User: How can a binder grip a surface that mixes hydrophobic side chains, charged groups and exposed strand backbone? My target is a phosphoesterase from Chloroflexota.

Target: MLIGLISDTHIRIPGHRVSLSTLTAEELPVEVKKAFKGVDLILHAGDIYTLPVLDDLETVAPVISAEGDDDPFESVNDPRVKPEHTIVIEGITIWLSHYGLWPENSTKKLPDVVVYGHSHRSAMETVDGTLRINPGSPTFPLYNHQIGTVGFLDIKDGKVEARIVQLEGMLNDRTTSGIPGITS

Starting minibinder: MLRAFFVPTDDGNVWVIIRDEDSGRPPFYVIIPKDEPFNPNPTQEELEALRRQYEEERRRRRAQ

Structure prediction before any mutation:
């Protein structure tokens, strides 16, 4: 099962004073949906900012989302959005939450994977047998006129493979796998 | 040909993710509420009925 990972999309209705020339202020970068073509499921780690972003992602695959700090009140009535999720895929247990807070030392059971966001910084590490992955944000490097990052989980035969992908404006068959060595 | 993947979540619901293996169409989903029975081996006709239902519900949400 191939899973797209995204977080902190920060797509806002700009109100009266912001009409940025870039796609990231008002809509999801098209490079996100191109990168996610063929995934079976998308996990969003919160700070969506506007629920229509989930509908846009859903044109590619079903979306399950954590709730971030600044997400709209309407999210409480959306079955795709909860403060956190525990998801089981092919025997792999995934915690999806915005903060990805590590349980106290006396925690009885850890998941196989934690998918989180909040920091806007991509990160991937294994701690106590748990894979922790933050896909970063597809929109934050746009402060520097660059498209940001997304992530992937590939779950097959009880194994998890993970990667973070730097988006690069992929209109003409440019690779999504040529990730610069992005770390936390 | 449609394939279903069953994804349990901690609220007791089951997400049924349905992929069309023969087309380029995106996968779709149905959420089976906690404690509702479901067929773990749906037929192709049952899966096609779920596709039509999903597309109709999506159209209604957009029309508000």

Advisor: It has to cover the nonpolar patches while giving polar groups partners to replace water. The starting binder lays three strands and their loops against the site, with a helix alongside. All structures and outcomes here are model predictions, and experiments might show something different.

User: Taking that binder as the reference, what do aspartate 11 to alanine and arginine 19 to alanine do?

Advisor: The variant comes out behind in the prediction. Binder Asp11 forms a salt bridge with target Lys82, and binder Arg19 with target Asp40. The alanines only graze those partners. Lost charge pairing probably explains the decline, though neither bridge is tested alone.

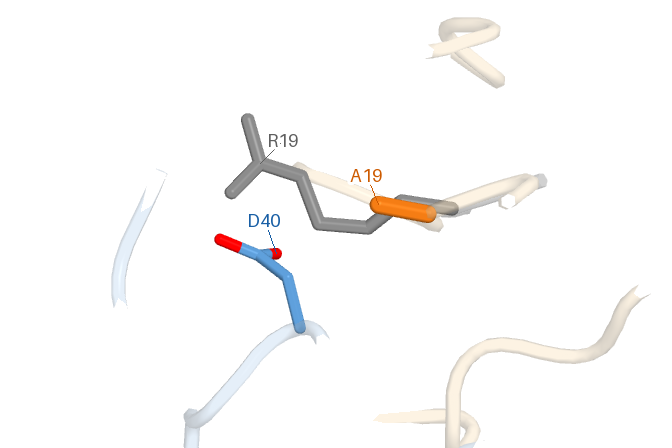
Arginine 19 to alanine beside target Asp40, with the old side chain gray, the new one orange and the target blue. Only one of the repeated predictions is pictured each time, with dashes for its possible hydrogen bonds; only those that persist from model to model count as bonds in the text.

User: What about tryptophan 15 to serine with isoleucine 17 to valine?

Advisor: The modelled interface deteriorates sharply. Binder Trp15 rests against target Val63, Ile64 and Arg80, while binder Ile17 meets target Leu41 and Pro62. The variant has no reliable placement, plausibly because the smaller side chains leave this largely hydrophobic patch underfilled.

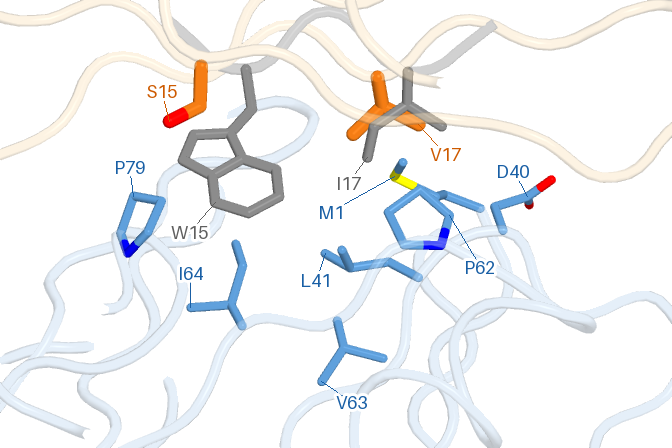
Tryptophan 15 to serine and isoleucine 17 to valine, near target Leu41, Pro62, Val63 and Ile64.

User: And proline 26 to aspartate with phenylalanine 28 to leucine?

Advisor: This is expected to be a much weaker binder. Binder Pro26 sits on target Thr59 and Val60, and binder Phe28 skims target Pro62. How the variant docks is uncertain. Losing proline's compact, rigid ring may disturb the loop, but the leucine could also contribute.

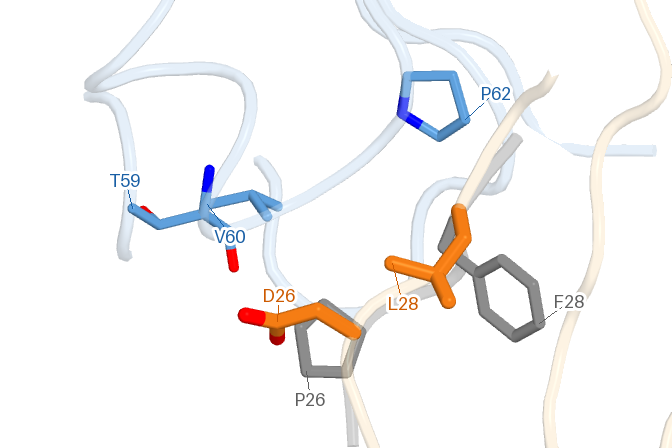
Proline 26 to aspartate and phenylalanine 28 to leucine, near target Thr59, Val60 and Pro62.

User: How does proline 27 to tyrosine fare with phenylalanine 28 to valine?

Advisor: It comes out far behind in the prediction. Binder Pro27 nestles against target Asp40, Ala61 and Pro62, where a bulky tyrosine may not fit. The new contacts cannot be read with confidence.

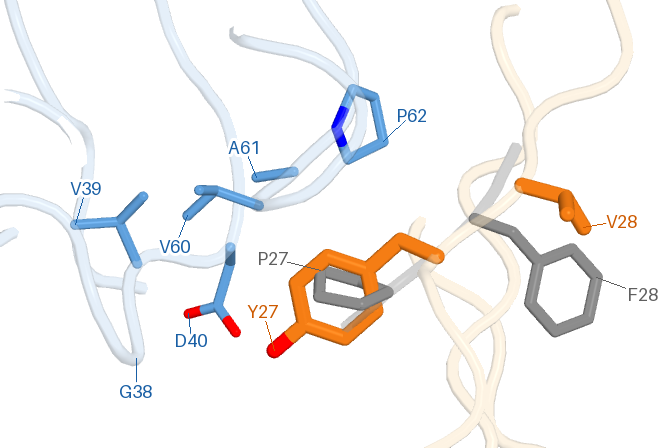
Proline 27 to tyrosine and phenylalanine 28 to valine, near target Asp40, Ala61 and Pro62.

User: What about aspartate 11 to serine with proline 27 to leucine?

Advisor: The pair is computed to be strongly unfavorable, with no dependable bound arrangement. Serine lacks the charge that pairs with target Lys82, and leucine, though nonpolar, cannot restrain the binder's loop as proline does. Either loss could matter.

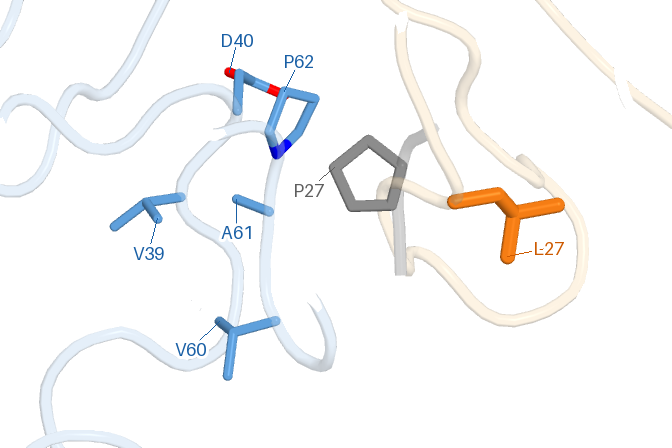
Proline 27 to leucine, near target Asp40, Ala61 and Pro62.

User: And phenylalanine 5 to threonine with lysine 34 to alanine?

Advisor: The prediction is about level, so the reference stays. Binder residue 5 only brushes target Met1 in either form, and residue 34 has no lasting target contact. Binder Arg19 gains a hydrogen bond to the backbone of target Val39, without evident net benefit.

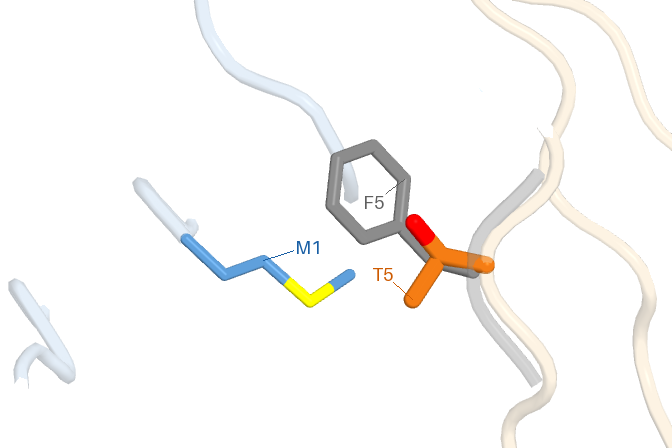
Phenylalanine 5 to threonine, near target Met1.

User: What happens with threonine 9 to tyrosine and tyrosine 29 to arginine?

Advisor: The modelled interface deteriorates. Binder Thr9 lightly touches target Thr86 and Ile87, while binder Tyr29 lies against target Glu58 and Pro62 and hydrogen-bonds to that glutamate. Arginine could pair with the charge in principle, but may miss the ring's packing. The variant's placement is too uncertain to tell.

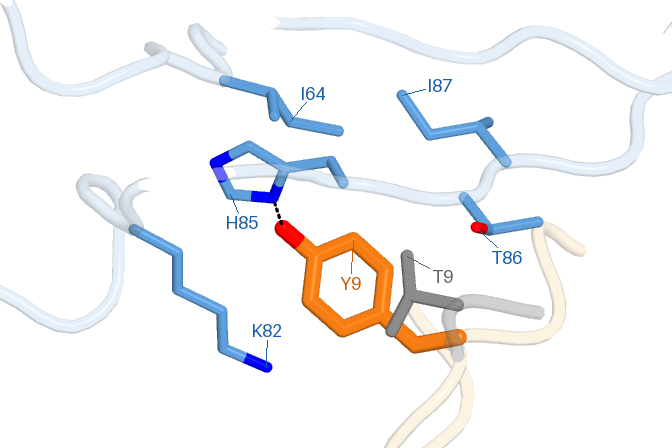
Threonine 9 to tyrosine, near target Lys82, His85, Thr86 and Ile87.

User: How about aspartate 10 to proline with isoleucine 31 to alanine?

Advisor: A far weaker binder is expected, with no settled docking. Binder Asp10 makes a backbone hydrogen bond with target Thr86 and leans on target His85. Proline has no amide hydrogen and may disrupt that pairing. Alanine also shortens the side chain that reaches target Pro79.

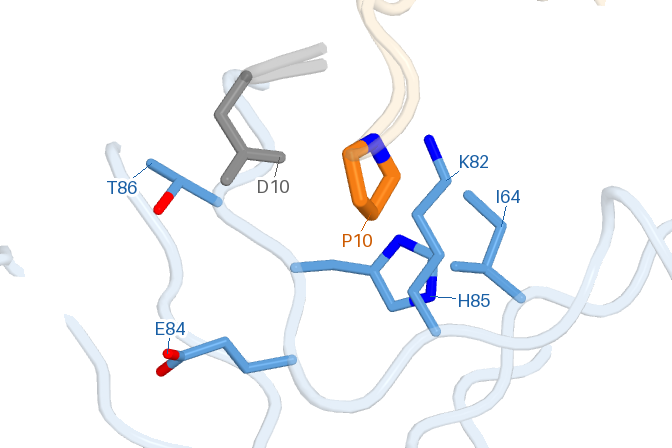
Aspartate 10 to proline, laid onto the reference pose near target His85 and Thr86.

User: And aspartate 10 to histidine with tyrosine 54 to lysine?

Advisor: This variant falls far behind in the prediction, and its geometry is unresolved. Histidine keeps the backbone amide but removes the carboxylate that hydrogen-bonds to target Thr86's backbone, suggesting the side chain matters too. Binder Tyr54 hardly reaches target Glu58, though it might support the binder's fold.

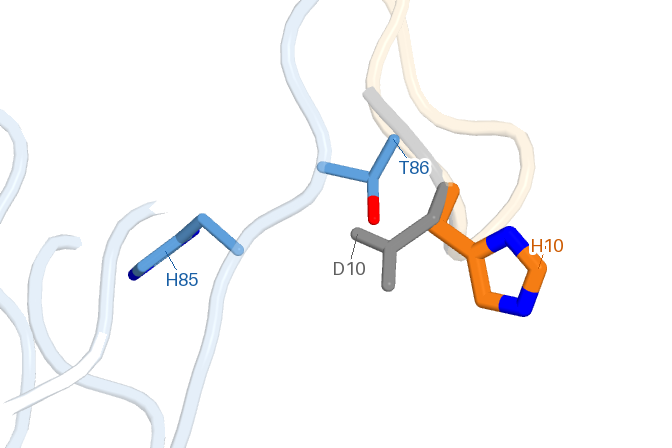
Aspartate 10 to histidine, near target His85 and Thr86.

User: What do phenylalanine 5 to tyrosine and isoleucine 31 to tryptophan do?

Advisor: They are computed to be highly unfavorable together. Binder Phe5 has only marginal contact with target Met1, whereas binder Ile31 fits against target Pro79. Tryptophan may crowd that spot, but no trustworthy complex emerges to confirm it.

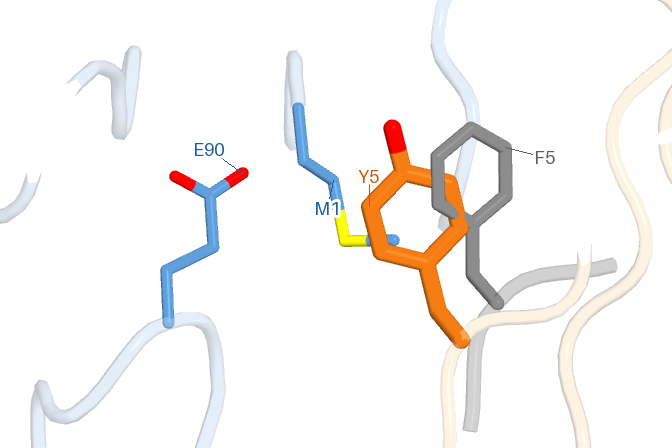
Phenylalanine 5 to tyrosine, near target Met1 and Glu90.

User: What about proline 26 to tryptophan with phenylalanine 28 to leucine?

Advisor: The modelled interface deteriorates greatly, leaving the binder's position unclear. A large aromatic may be a poor substitute for proline against target Thr59 and Val60. However, both variants at binder position 26 also carry Leu28, so the cause stays ambiguous.

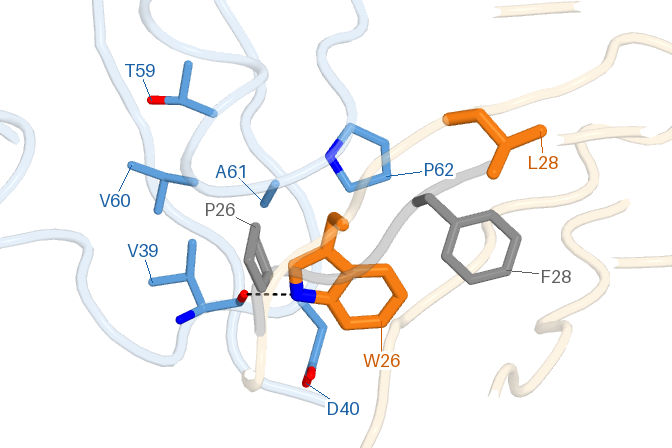
Proline 26 to tryptophan and phenylalanine 28 to leucine, near target Thr59, Val60 and Pro62.

User: And threonine 9 to serine with isoleucine 17 to histidine?

Advisor: This is expected to bind much more weakly. Serine trims a lightly engaged residue, while histidine puts a polar ring where isoleucine meets target Leu41 and Pro62. That mismatch is a plausible cause, although the variant cannot be placed reliably.

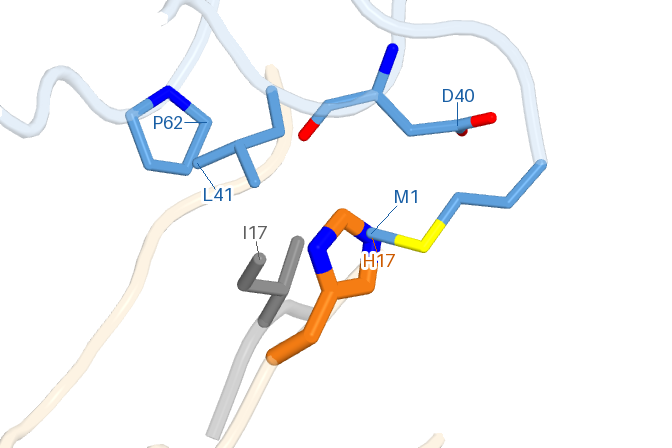
Isoleucine 17 to histidine, near target Met1, Leu41 and Pro62.

User: How does threonine 9 to asparagine fare with arginine 58 to methionine?

Advisor: It comes out ahead in the prediction and becomes the reference. Unlike the loosely engaged threonine, binder Asn9 hydrogen-bonds to target Lys82 and His85 and packs against target Ile87. Its amide can both donate and accept hydrogen bonds, which seems to suit this polar patch.

Nearby, binder Asp10 adds a salt bridge to target Lys82 and a hydrogen bond to target Thr86, and binder Val7 reaches target Ile87. Binder residue 58 stays peripheral, so the contacts point toward Asn9, though the edits are not separated.

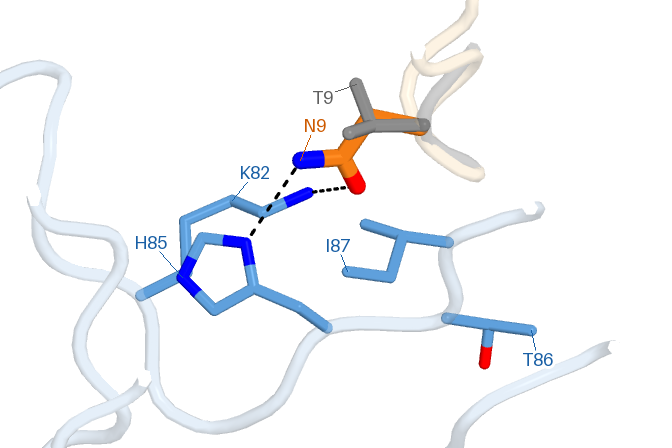
Threonine 9 to asparagine, near target Lys82, His85, Thr86 and Ile87.

User: What about isoleucine 17 to tryptophan with arginine 61 to glutamate?

Advisor: The combination is computed to be very unfavorable, with no convincing bound structure. In the reference, binder Ile17 touches target Met1 and Pro62, where tryptophan may be too large. Binder Arg61 forms a salt bridge with target Glu58, so glutamate could introduce repulsion there, despite removing a positive charge near target Arg80.

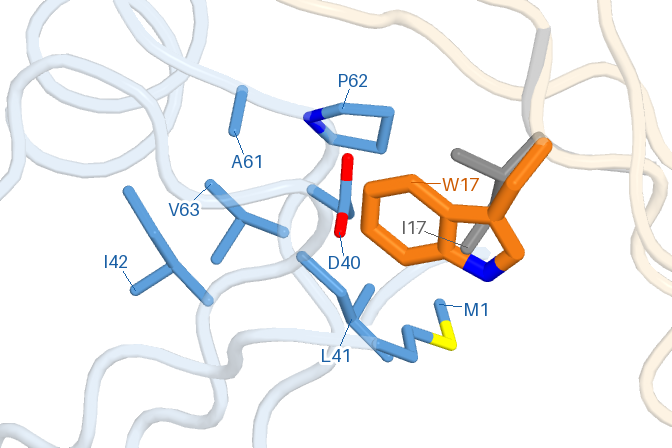
Isoleucine 17 to tryptophan, laid onto the reference pose near target Met1, Leu41 and Pro62.

User: And serine 23 to threonine with glutamate 57 to methionine?

Advisor: The modelled interface improves, and both edits join the reference. Neither binder position touches the target consistently, before or after, so the contacts do not explain the gain.

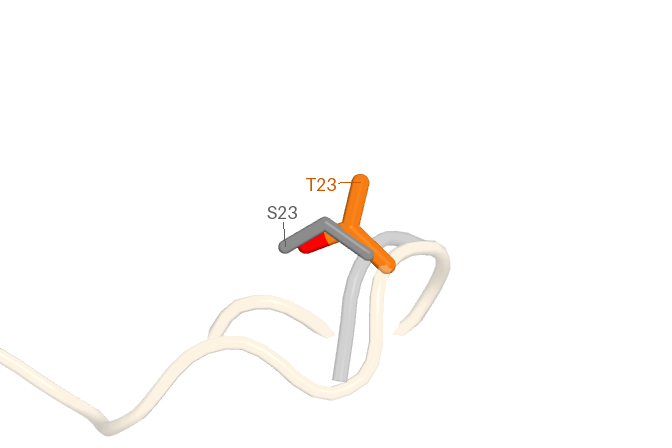
Serine 23 to threonine, with no target residue close enough to draw.

User: What happens with phenylalanine 5 to isoleucine and asparagine 9 to threonine?

Advisor: The variant lands far behind in the prediction. In this reference, binder Phe5 packs against target Met1, which isoleucine scarcely reaches. Binder Thr9 gives up the hydrogen bonds to target Lys82 and His85, and binder Asp10 loses its salt bridge and a hydrogen bond. Binder Ile17 also leaves target Met1. Renewed packing of binder Ile31 on target Pro79 apparently cannot compensate.

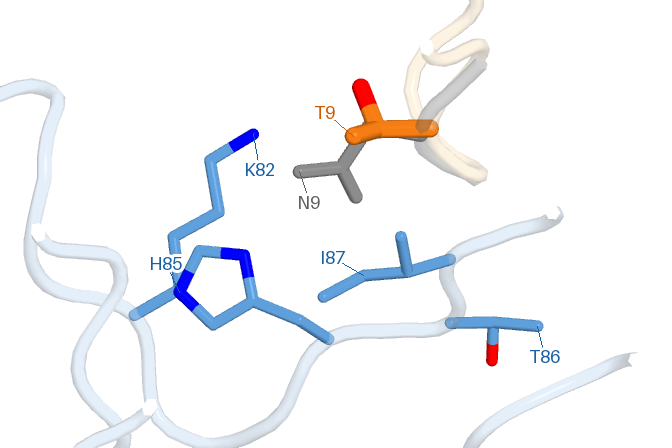
Asparagine 9 to threonine, near target Lys82, His85, Thr86 and Ile87.

User: And asparagine 9 to threonine with proline 37 to glycine?

Advisor: A weaker binder is expected. Binder Thr9 still meets target Ile87, but the asparagine's hydrogen bonds and binder Asp10's salt bridge disappear again. Binder residue 37 makes no stable target contact either way. Both reversions do worse, supporting a role for Asn9, although each has a companion edit.

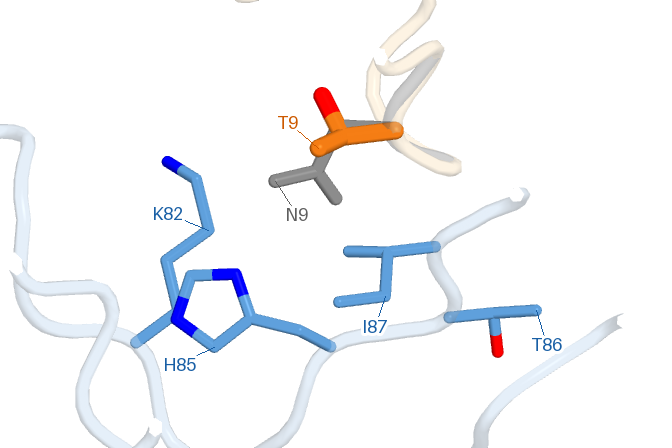
Asparagine 9 to threonine, beside target Lys82, His85 and Ile87.

User: What about phenylalanine 5 to threonine with isoleucine 18 to methionine?

Advisor: This is expected to be a stronger binder, and it becomes the reference. Binder Thr5 keeps the contact with target Met1, while residue 18 has no persistent target partner in either form. Binder Arg19 gains hydrogen bonds to the backbone of target Gly38 and Val39, and binder Ile31 meets target Pro79. Since the earlier Thr5 variant is level, the gain may depend on Met18 or the other accumulated edits.

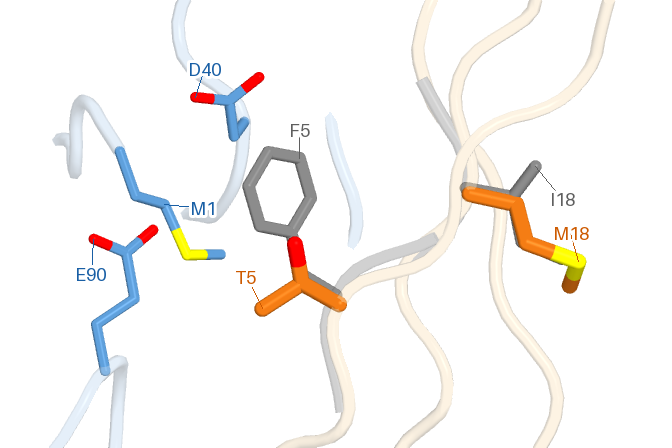
Phenylalanine 5 to threonine and isoleucine 18 to methionine, with target Met1, Asp40 and Glu90.

User: Which design is best overall, and what does this target want?

Advisor: The latest reference is best, far ahead of the start in the prediction. It carries Thr5, Asn9, Met18, Thr23, Met57 and Met58.

Final binder: MLRATFVPNDDGNVWVIMRDEDTGRPPFYVIIPKDEPFNPNPTQEELEALRRQYEEMMRRRRAQ

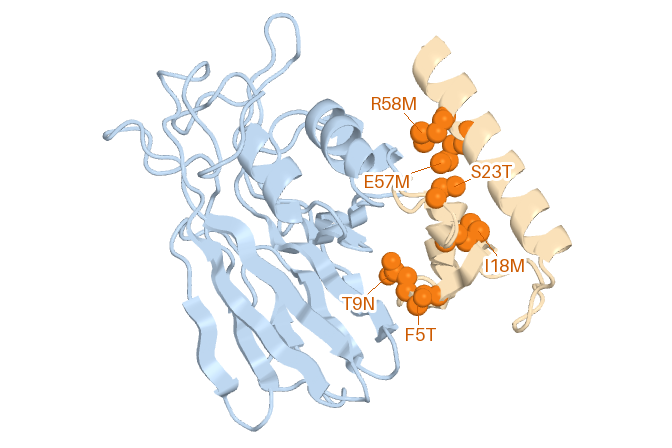
The final complex, with the target pale blue, the binder pale orange and side chains that differ from the start as orange spheres.

The predictions favor backbone pairing of binder Pro8 and Asp10 with target Val88 and Thr86. Beside it, they favor an amide at binder position 9 and carboxylates at 10 and 11, gathered around target Lys82. The target's acidic residues suit binder arginines at 19, facing Asp40, and 61, facing Asp55 and Glu58, with binder Tyr29 also hydrogen-bonding to that glutamate.

For packing, the favored binder has a large aromatic at 15, medium aliphatic side chains at 7, 17 and 31, and prolines at 26 and 27. Because the edits come in pairs, these individual preferences remain inferences. The predictions argue against removing the salt bridges, replacing those prolines, shrinking Trp15, putting a polar or bulky ring at 17, or greatly changing the size of residue 31.